Side-chain replacements in a nanobody against ribosomal protein uL23

The nanobody covers a surface of large ribosomal subunit protein uL23 from Methylococcales formed by an N-terminal loop, the strand that follows it, the end of a helix and the C-terminal tail. All structures and binding outcomes here are computed, not measured.

Target sequence: MKKLDYTRVVLGTVVSEKSMRINELNKQIVLKVDKRSTKSCIKNAVEKLFEVKVKSVHVLNMTGKTKRAGRVLRKKPDWKKAYIILQPGYDIDFTG

Starting nanobody: EVQLVESGGGLVQAGGSLRLSCVASGIDLRNRNVAWYRQPPGNERDWVATILLKNPEYADSVKGRFTVSRDNAKNTLYLQMNSLEPEDTATYYCWDAFNGIWGQGTLVTVSS

Co-folded model of the target and the binder:
């Protein structure tokens, strides 16, 4: 198995006023993940990428936005929003 | 909309060092899983390194020799390549995982 599989699951972080408040209040982390990933796959990827232990994963499917670029419509890729709660004693520096 | 432009490639002798740059526009690199890949002549693209937030990961073949980093002020991804070997000869590409977008590539040639 190539190492790439777990490094391709997490696409990026979700940064918004809401997600930052959730992190500050509840220590929840909000990530963009591959639409095909499962909760188990996401848990494994997060644990390996950040060297943490995950308590729970909740997901929400997100439809890619259609964007107008001049006279052309382009649909952005679909993705999954993941809400991650870490086991006690673990943290991820969200403010890179 | 998202654009990645690689630079810093060139000819270097074995044992030498080189730093590649990937300038991003249309995205904020802090929030993205961004990676370096390389394509040796006549071969498929191979993963080299990935960085998300402050957490880098490396292919075994480059671990200890290459360092990926990010300059948020310049929105630029770097790949510091040390102890270069002829096997590192390839076109190096920057990749944005979310959009599936590649840069145009920068050629690195390592001579013996």
């Amino acid at each position: 198995m190539k190492k790439l599989d777990y490094t391709r699951v997490v696409l990026g972080t979700v940064v918004s006023e809401k997600s930052m408040r959730i992190n500050e209040l509840n220590k929840q982390i909000v990530l963009k993940v591959d639409k095909r990933s499962t909760k188990s796959c996401i848990k494994n990827a997060v644990e390996k990428l950040f060297e943490v232990k995950v308590k729970s994963v909740h997901v929400l499917n997100m439809t890619g936005k259609t964007k107008r670029a001049g006279r052309v419509l382009r649909k952005k890729p679909d993705w999954k929003k993941a809400y991650i709660i870490l086991q006690p004693g673990y943290d991820i520096d969200f403010t890179g | 909309e998202v654009q990645l432009v690689e630079s810093g490639g060139g000819l270097v002798q074995a044992g030498g060092s080189l730093r590649l740059s990937c300038v991003a526009s249309g995205i904020d690199l802090r929030n993205r899983n961004v990676a370096w890949y390389r394509q040796p002549p006549g071969n498929e693209r191979d993963w080299v390194a990935t960085i998300l937030l402050k957490n880098p990961e490396y292919a075994d073949s480059v671990k200890g020799r290459f360092t990926v980093s990010r300059d948020n002020a310049k929105n630029t991804l770097y790949l510091q390549m040390n102890s270069l070997e002829p096997e590192d000869t390839a076109t190096y590409y920057c990749w944005d995982a979310f959009n599936g977008i590649w840069g145009q590539g920068t050629l690195v040639t390592v001579s013996s």

Numbering runs sequentially along each chain rather than by an antibody scheme. Every replacement is in the binder, and each mutant is built from and compared with the baseline, the best design so far.

1. With N55S and E57K in CDR2, the predicted change in binding is an increase. S55 keeps the contact with target F50 and adds a hydrogen bond to the backbone of target L49. Position 57 leaves target Y6 and T7 to form a salt bridge with target E51. This charge pairing is a plausible cause, although the two replacements arrive together. The mutant becomes the baseline.

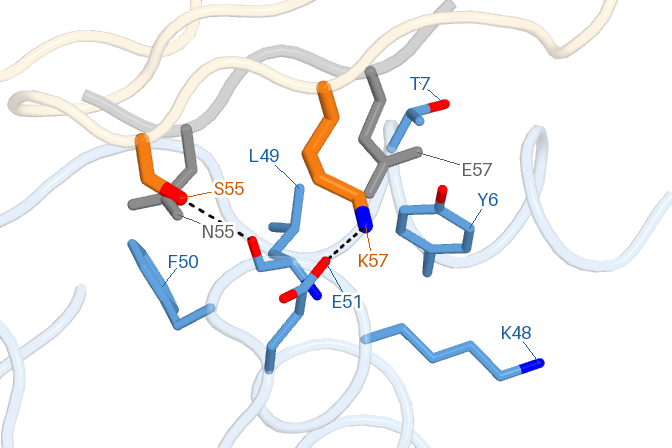
E57K and N55S near target Y6, L49, F50 and E51, with old side chains gray, new ones orange and target residues blue. In every panel, a dashed line is a polar contact in that particular model; some don't hold up in repeat predictions, and the text doesn't count them.

2. With N33H, T50I and A97V, engagement with the target is expected to fade sharply. No reliable binding geometry emerges. In the baseline, N33 of CDR1 hydrogen-bonds to the target backbone at T7, V10 and L11, while T50 grazes target T7 and A97 rests against target L11. A histidine ring may not reproduce the amide's bonds, but any of the three larger side chains could be responsible. All are discarded.

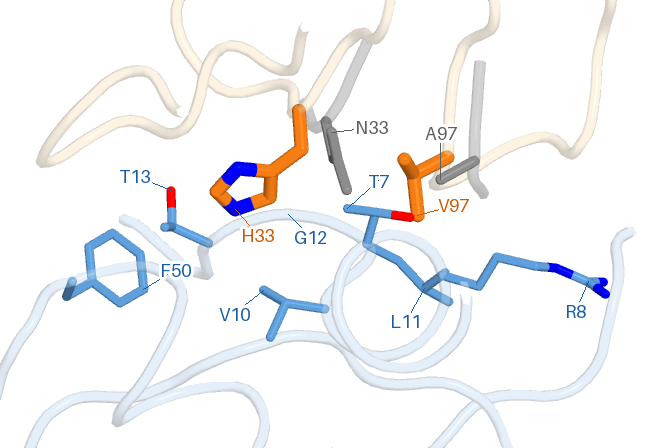
N33H and A97V, overlaid on the baseline pose, near target T7, V10 and L11.

3. For L53Q with F98Y, the computed verdict is much worse binding, again without a dependable pose. L53 in CDR2 normally lies against target T13, F50 and F94, and F98 in CDR3 against target L11, P77 and W79. Both replacements bring polar groups into largely nonpolar contacts, which may be costly. Neither is kept.

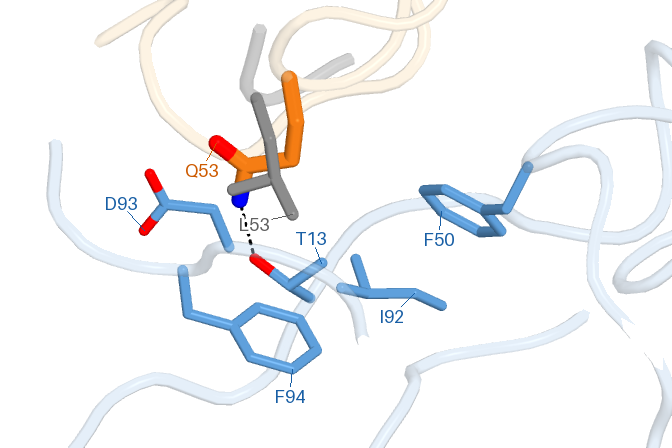
L53Q beside target T13, F50 and F94.

4. The N31K mutant is predicted to bind worse. N31 in CDR1 pairs its backbone with that of target T13 and touches target V15. A long, charged lysine may fit poorly beside this strand, but its placement is too uncertain to tell. N31 stays.

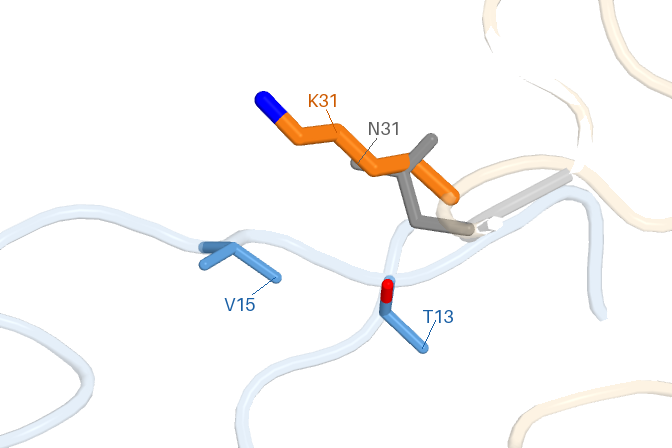
N31K beside target T13 and V15.

5. Introduced into CDR1, R32H greatly improves predicted binding. The arginine sat close to target K32, another positive charge, whereas the mostly neutral histidine just brushes target L11 and G12. Binder L52 and F98 now reach target G12, and F98 gains a backbone hydrogen bond to target K32 while leaving target W79. Relief of repulsion probably contributes, along with the altered fit. This is the new baseline.

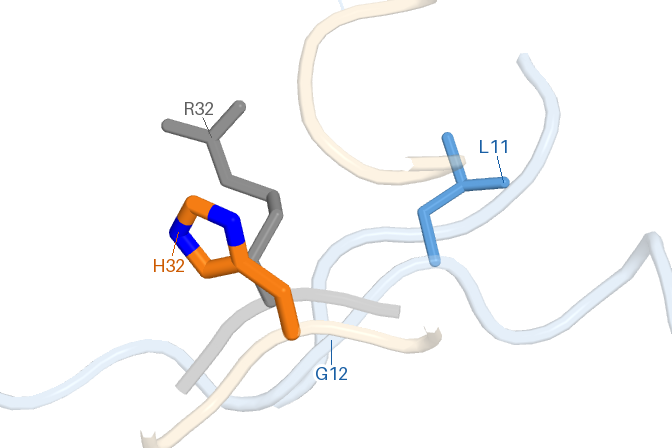
R32H beside target L11 and G12.

6. V34T, A97G and G100D together give a predicted increase in binding. Positions 34 and 100 make no consistent target contact before or after, and glycine at 97 in CDR3 touches target L11 more lightly than alanine did. The contacts do not explain the gain, and no single replacement can be credited. All three enter the baseline.

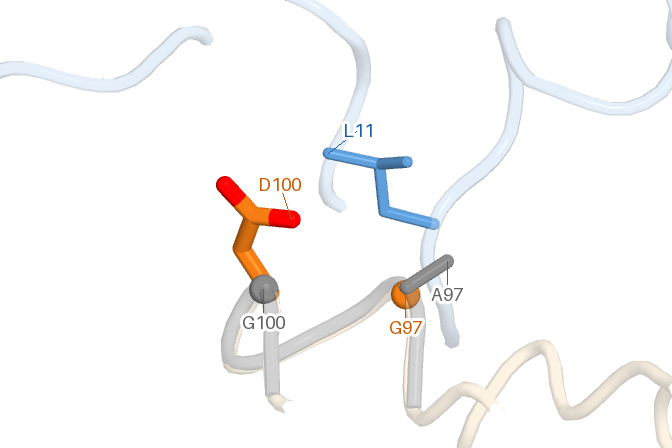
A97G and G100D, shown with target L11.

7. With R30N and F98L, modelled engagement falls steeply. Position 30 in CDR1 only shifts a glancing contact from target G96 to T95. L98 preserves the backbone hydrogen bonds to target L11 and K32, but both it and binder L52 lose target G12. A flat aromatic ring may cover this glycine better than leucine does, although R30N could share the blame. The baseline stands.

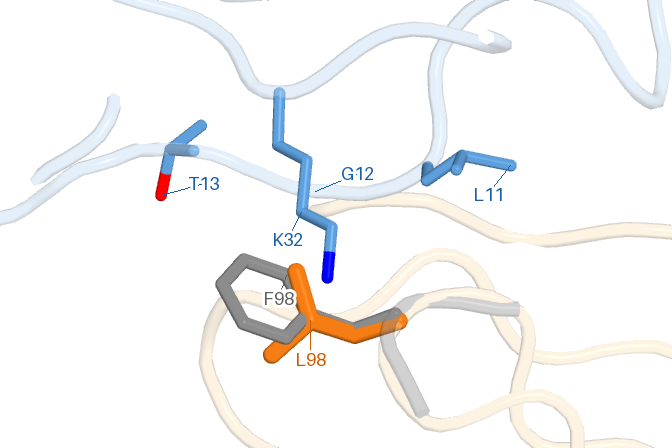
F98L among target L11, G12, T13 and K32.

8. The computed verdict on L53F with G97R is far weaker binding. F53 meets the same target residues as leucine: T13, F50 and F94. R97 hydrogen-bonds to the backbone of target T7 but brings its positive charge against target R8. Binder N31 loses a hydrogen bond to target T13, and F98 its backbone pairing with target L11. Repulsion or added bulk may unsettle the strand contacts, and both replacements are dropped.

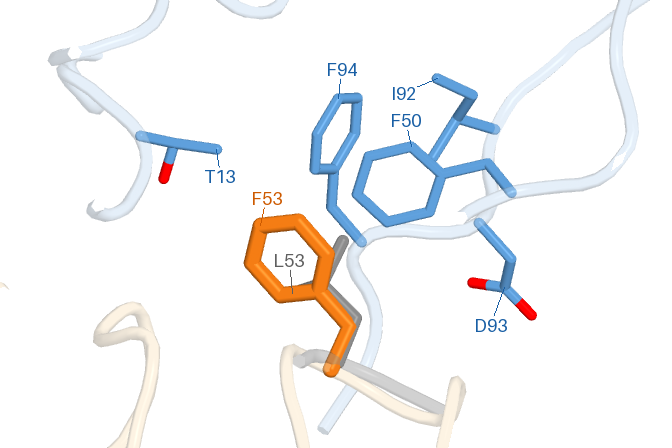
L53F beside target T13, F50 and F94.

9. With S55N and K57E, which restore the starting residues, the interface is predicted to bind worse. N55 touches target L49 and F50 and hydrogen-bonds to the L49 backbone. E57 returns to target Y6, giving up the salt bridge to target E51 and a hydrogen bond to the backbone of target K48. Losing the charge pair is the likelier cause. The baseline is unchanged.

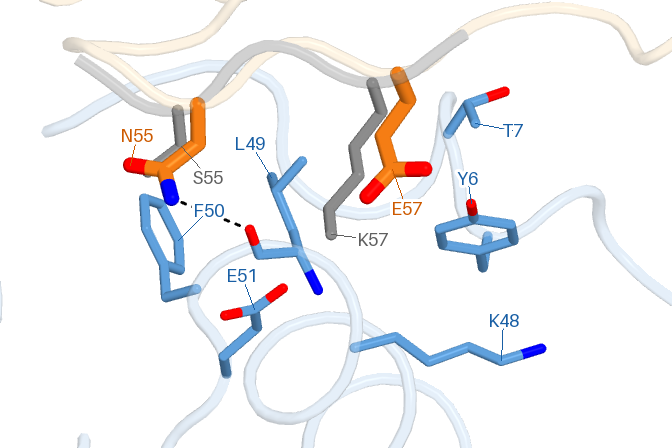
K57E and S55N near target Y6, K48, L49, F50 and E51.

10. Introduced alone, S55N has essentially no effect on predicted binding. Either small polar residue lies against target F50. This points to position 57 as the source of the loss in mutant 9, and probably of the gain in mutant 1. S55 is retained.

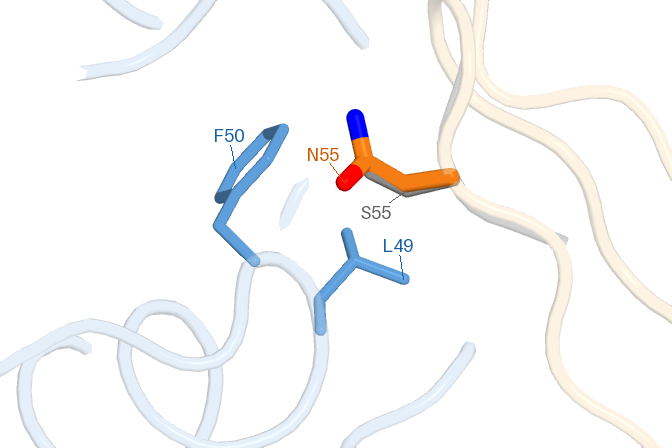
S55N beside target L49 and F50.

11. L52G, L53Q and F98L produce a large predicted decrease in binding, with no trustworthy pose. In the baseline, L52 of CDR2 covers target G12, L49 and F50, next to the patch held by L53. The mutant strips nonpolar surface from both leucine positions and removes the ring at 98, so the causes cannot be separated. It is set aside.

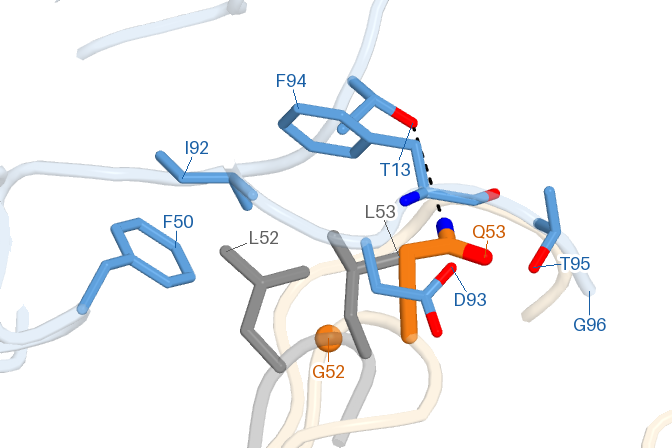
L53Q and L52G near target T13, F50 and F94.

12. With H32T, engagement is expected to weaken. Threonine skims target L11 and G12 as histidine does, but binder F98 loses its packing against target L11. Since threonine is uncharged, avoiding a positive charge cannot be the whole benefit of H32; its ring may also help seat F98. Histidine stays.

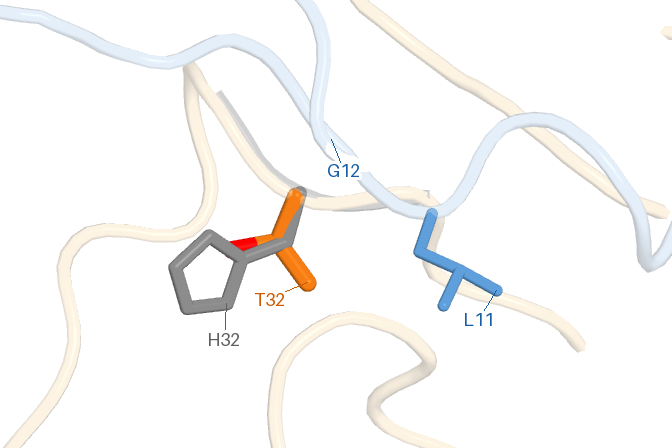
H32T beside target L11 and G12.

13. For L52W, the modelled verdict is much poorer binding. Tryptophan keeps the leucine's contacts and also reaches target V10 and L31. Elsewhere, binder K54 loses its salt bridge to target D93, S55 leaves target F50, and N31 loses a hydrogen bond to target T13. The large ring seems to gain local contact by displacing its neighbors. L52 is retained.

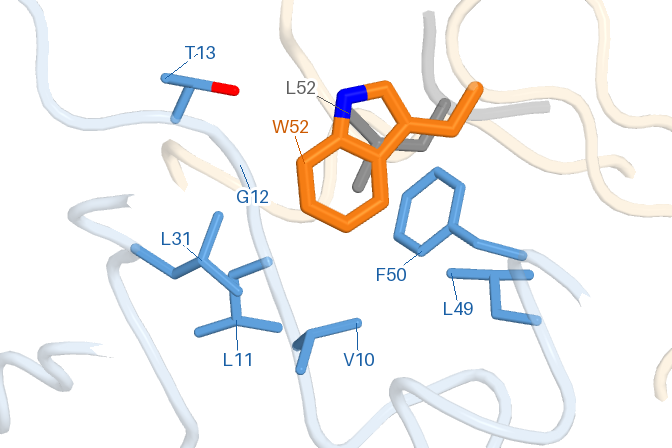
L52W among target V10, G12, L31, L49 and F50.

14. The mutant carrying L52Q and F98D is predicted to bind far worse, and it cannot be placed with confidence. Both original side chains rest on target G12, with target L49 and F50 beside L52 and target L11 and K32 beside F98. Burying an amide and a carboxylate here would probably cost more than any attraction to target K32 repays. Neither is carried forward.

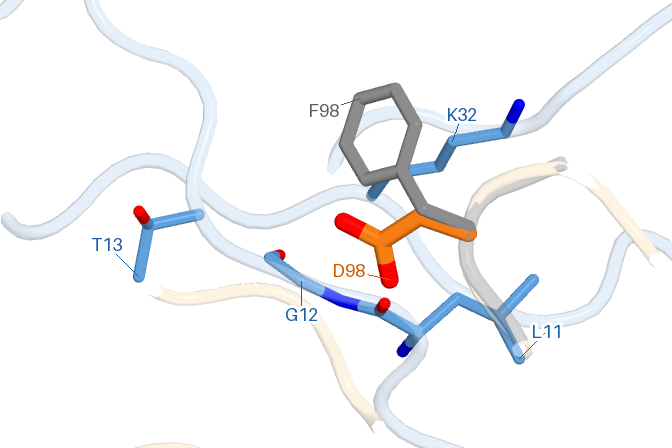
F98D, overlaid on the baseline pose, near target L11, G12 and K32.

15. Introduced together, H32S, S55N and G97P severely impair predicted binding. S32 and N55 keep their predecessors' contacts, and P97 presses more closely on target L11. Binder N33 loses its hydrogen bond to the backbone of target T7, and framework Y37 its bond to target R8. Because S55N alone is neutral, suspicion falls on the missing histidine ring or the rigid proline. The baseline holds.

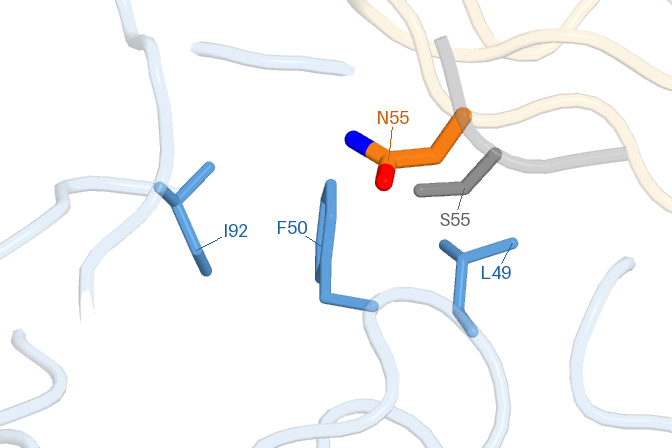
S55N near target L49, F50 and I92.

16. With N31G, predicted binding is about the same. Glycine gives up the contact with target V15 but still hydrogen-bonds to target T13 through its backbone. Position 31 thus appears to work mainly through its main chain, although mutant 4 shows that not every side chain is tolerated. N31 remains.

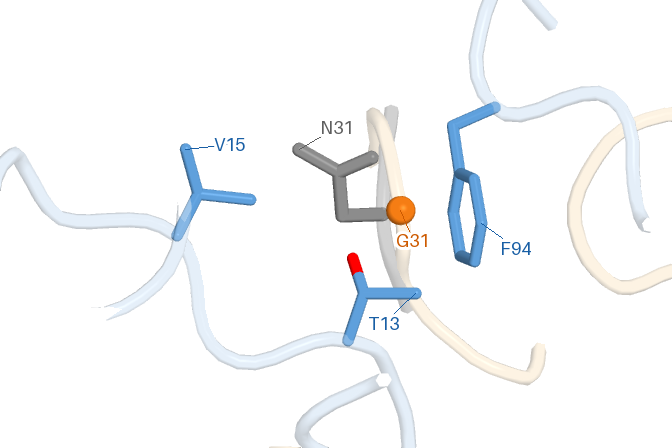
N31G near target T13, V15 and F94.

17. With T50I in CDR2, computed engagement declines. Threonine lightly touches target T7 and L49, whereas isoleucine sits more firmly against T7 alone. The contacts do not clearly explain the loss, though the site may prefer a smaller or more polar residue. T50 stays.

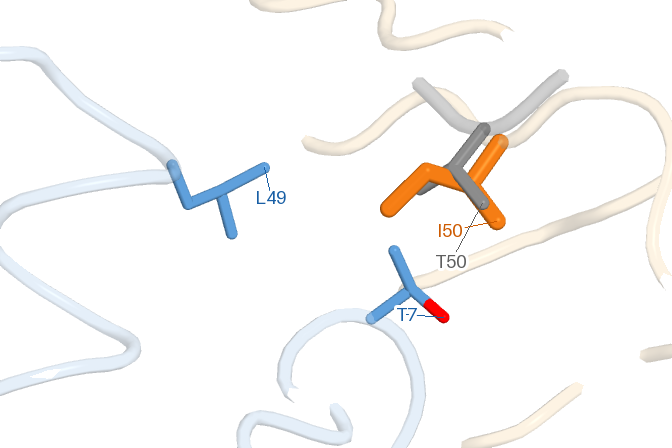
T50I beside target T7 and L49.

The best design overall is mutant 6, which carries R32H, V34T, N55S, E57K, A97G and G100D. It has a confidently modelled interface and is predicted to bind far better than the starting nanobody.

Final nanobody: EVQLVESGGGLVQAGGSLRLSCVASGIDLRNHNTAWYRQPPGNERDWVATILLKSPKYADSVKGRFTVSRDNAKNTLYLQMNSLEPEDTATYYCWDGFNDIWGQGTLVTVSS

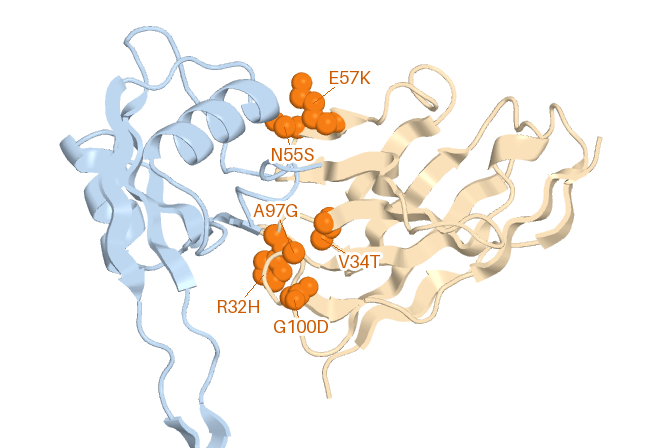
The final complex, with the target pale blue, the binder pale orange and side chains that differ from the start as orange spheres.

The predictions favor a binder that follows the target's L11–T13 strand with backbone hydrogen bonds from positions 31, 33 and 98, while the N33 amide reaches the preceding loop. Nonpolar side chains cover target L11, G12, L49, F50 and F94: leucines at binder positions 52 and 53, and phenylalanine at 98. Around them, binder K54 and K57 pair with target D93 and E51, and Y37 and W95 meet target R8. Histidine is the best residue tried at 32, while 55 accepts serine or asparagine and 31 accepts asparagine or glycine.

The predictions disfavor arginine at 32 near target K32, glutamate at 57, lysine at 31, tryptophan at 52 and isoleucine at 50. With less certainty, because these replacements come only in combinations, they also argue against polar residues at 52, 53 and 98, and against valine, proline or arginine at 97.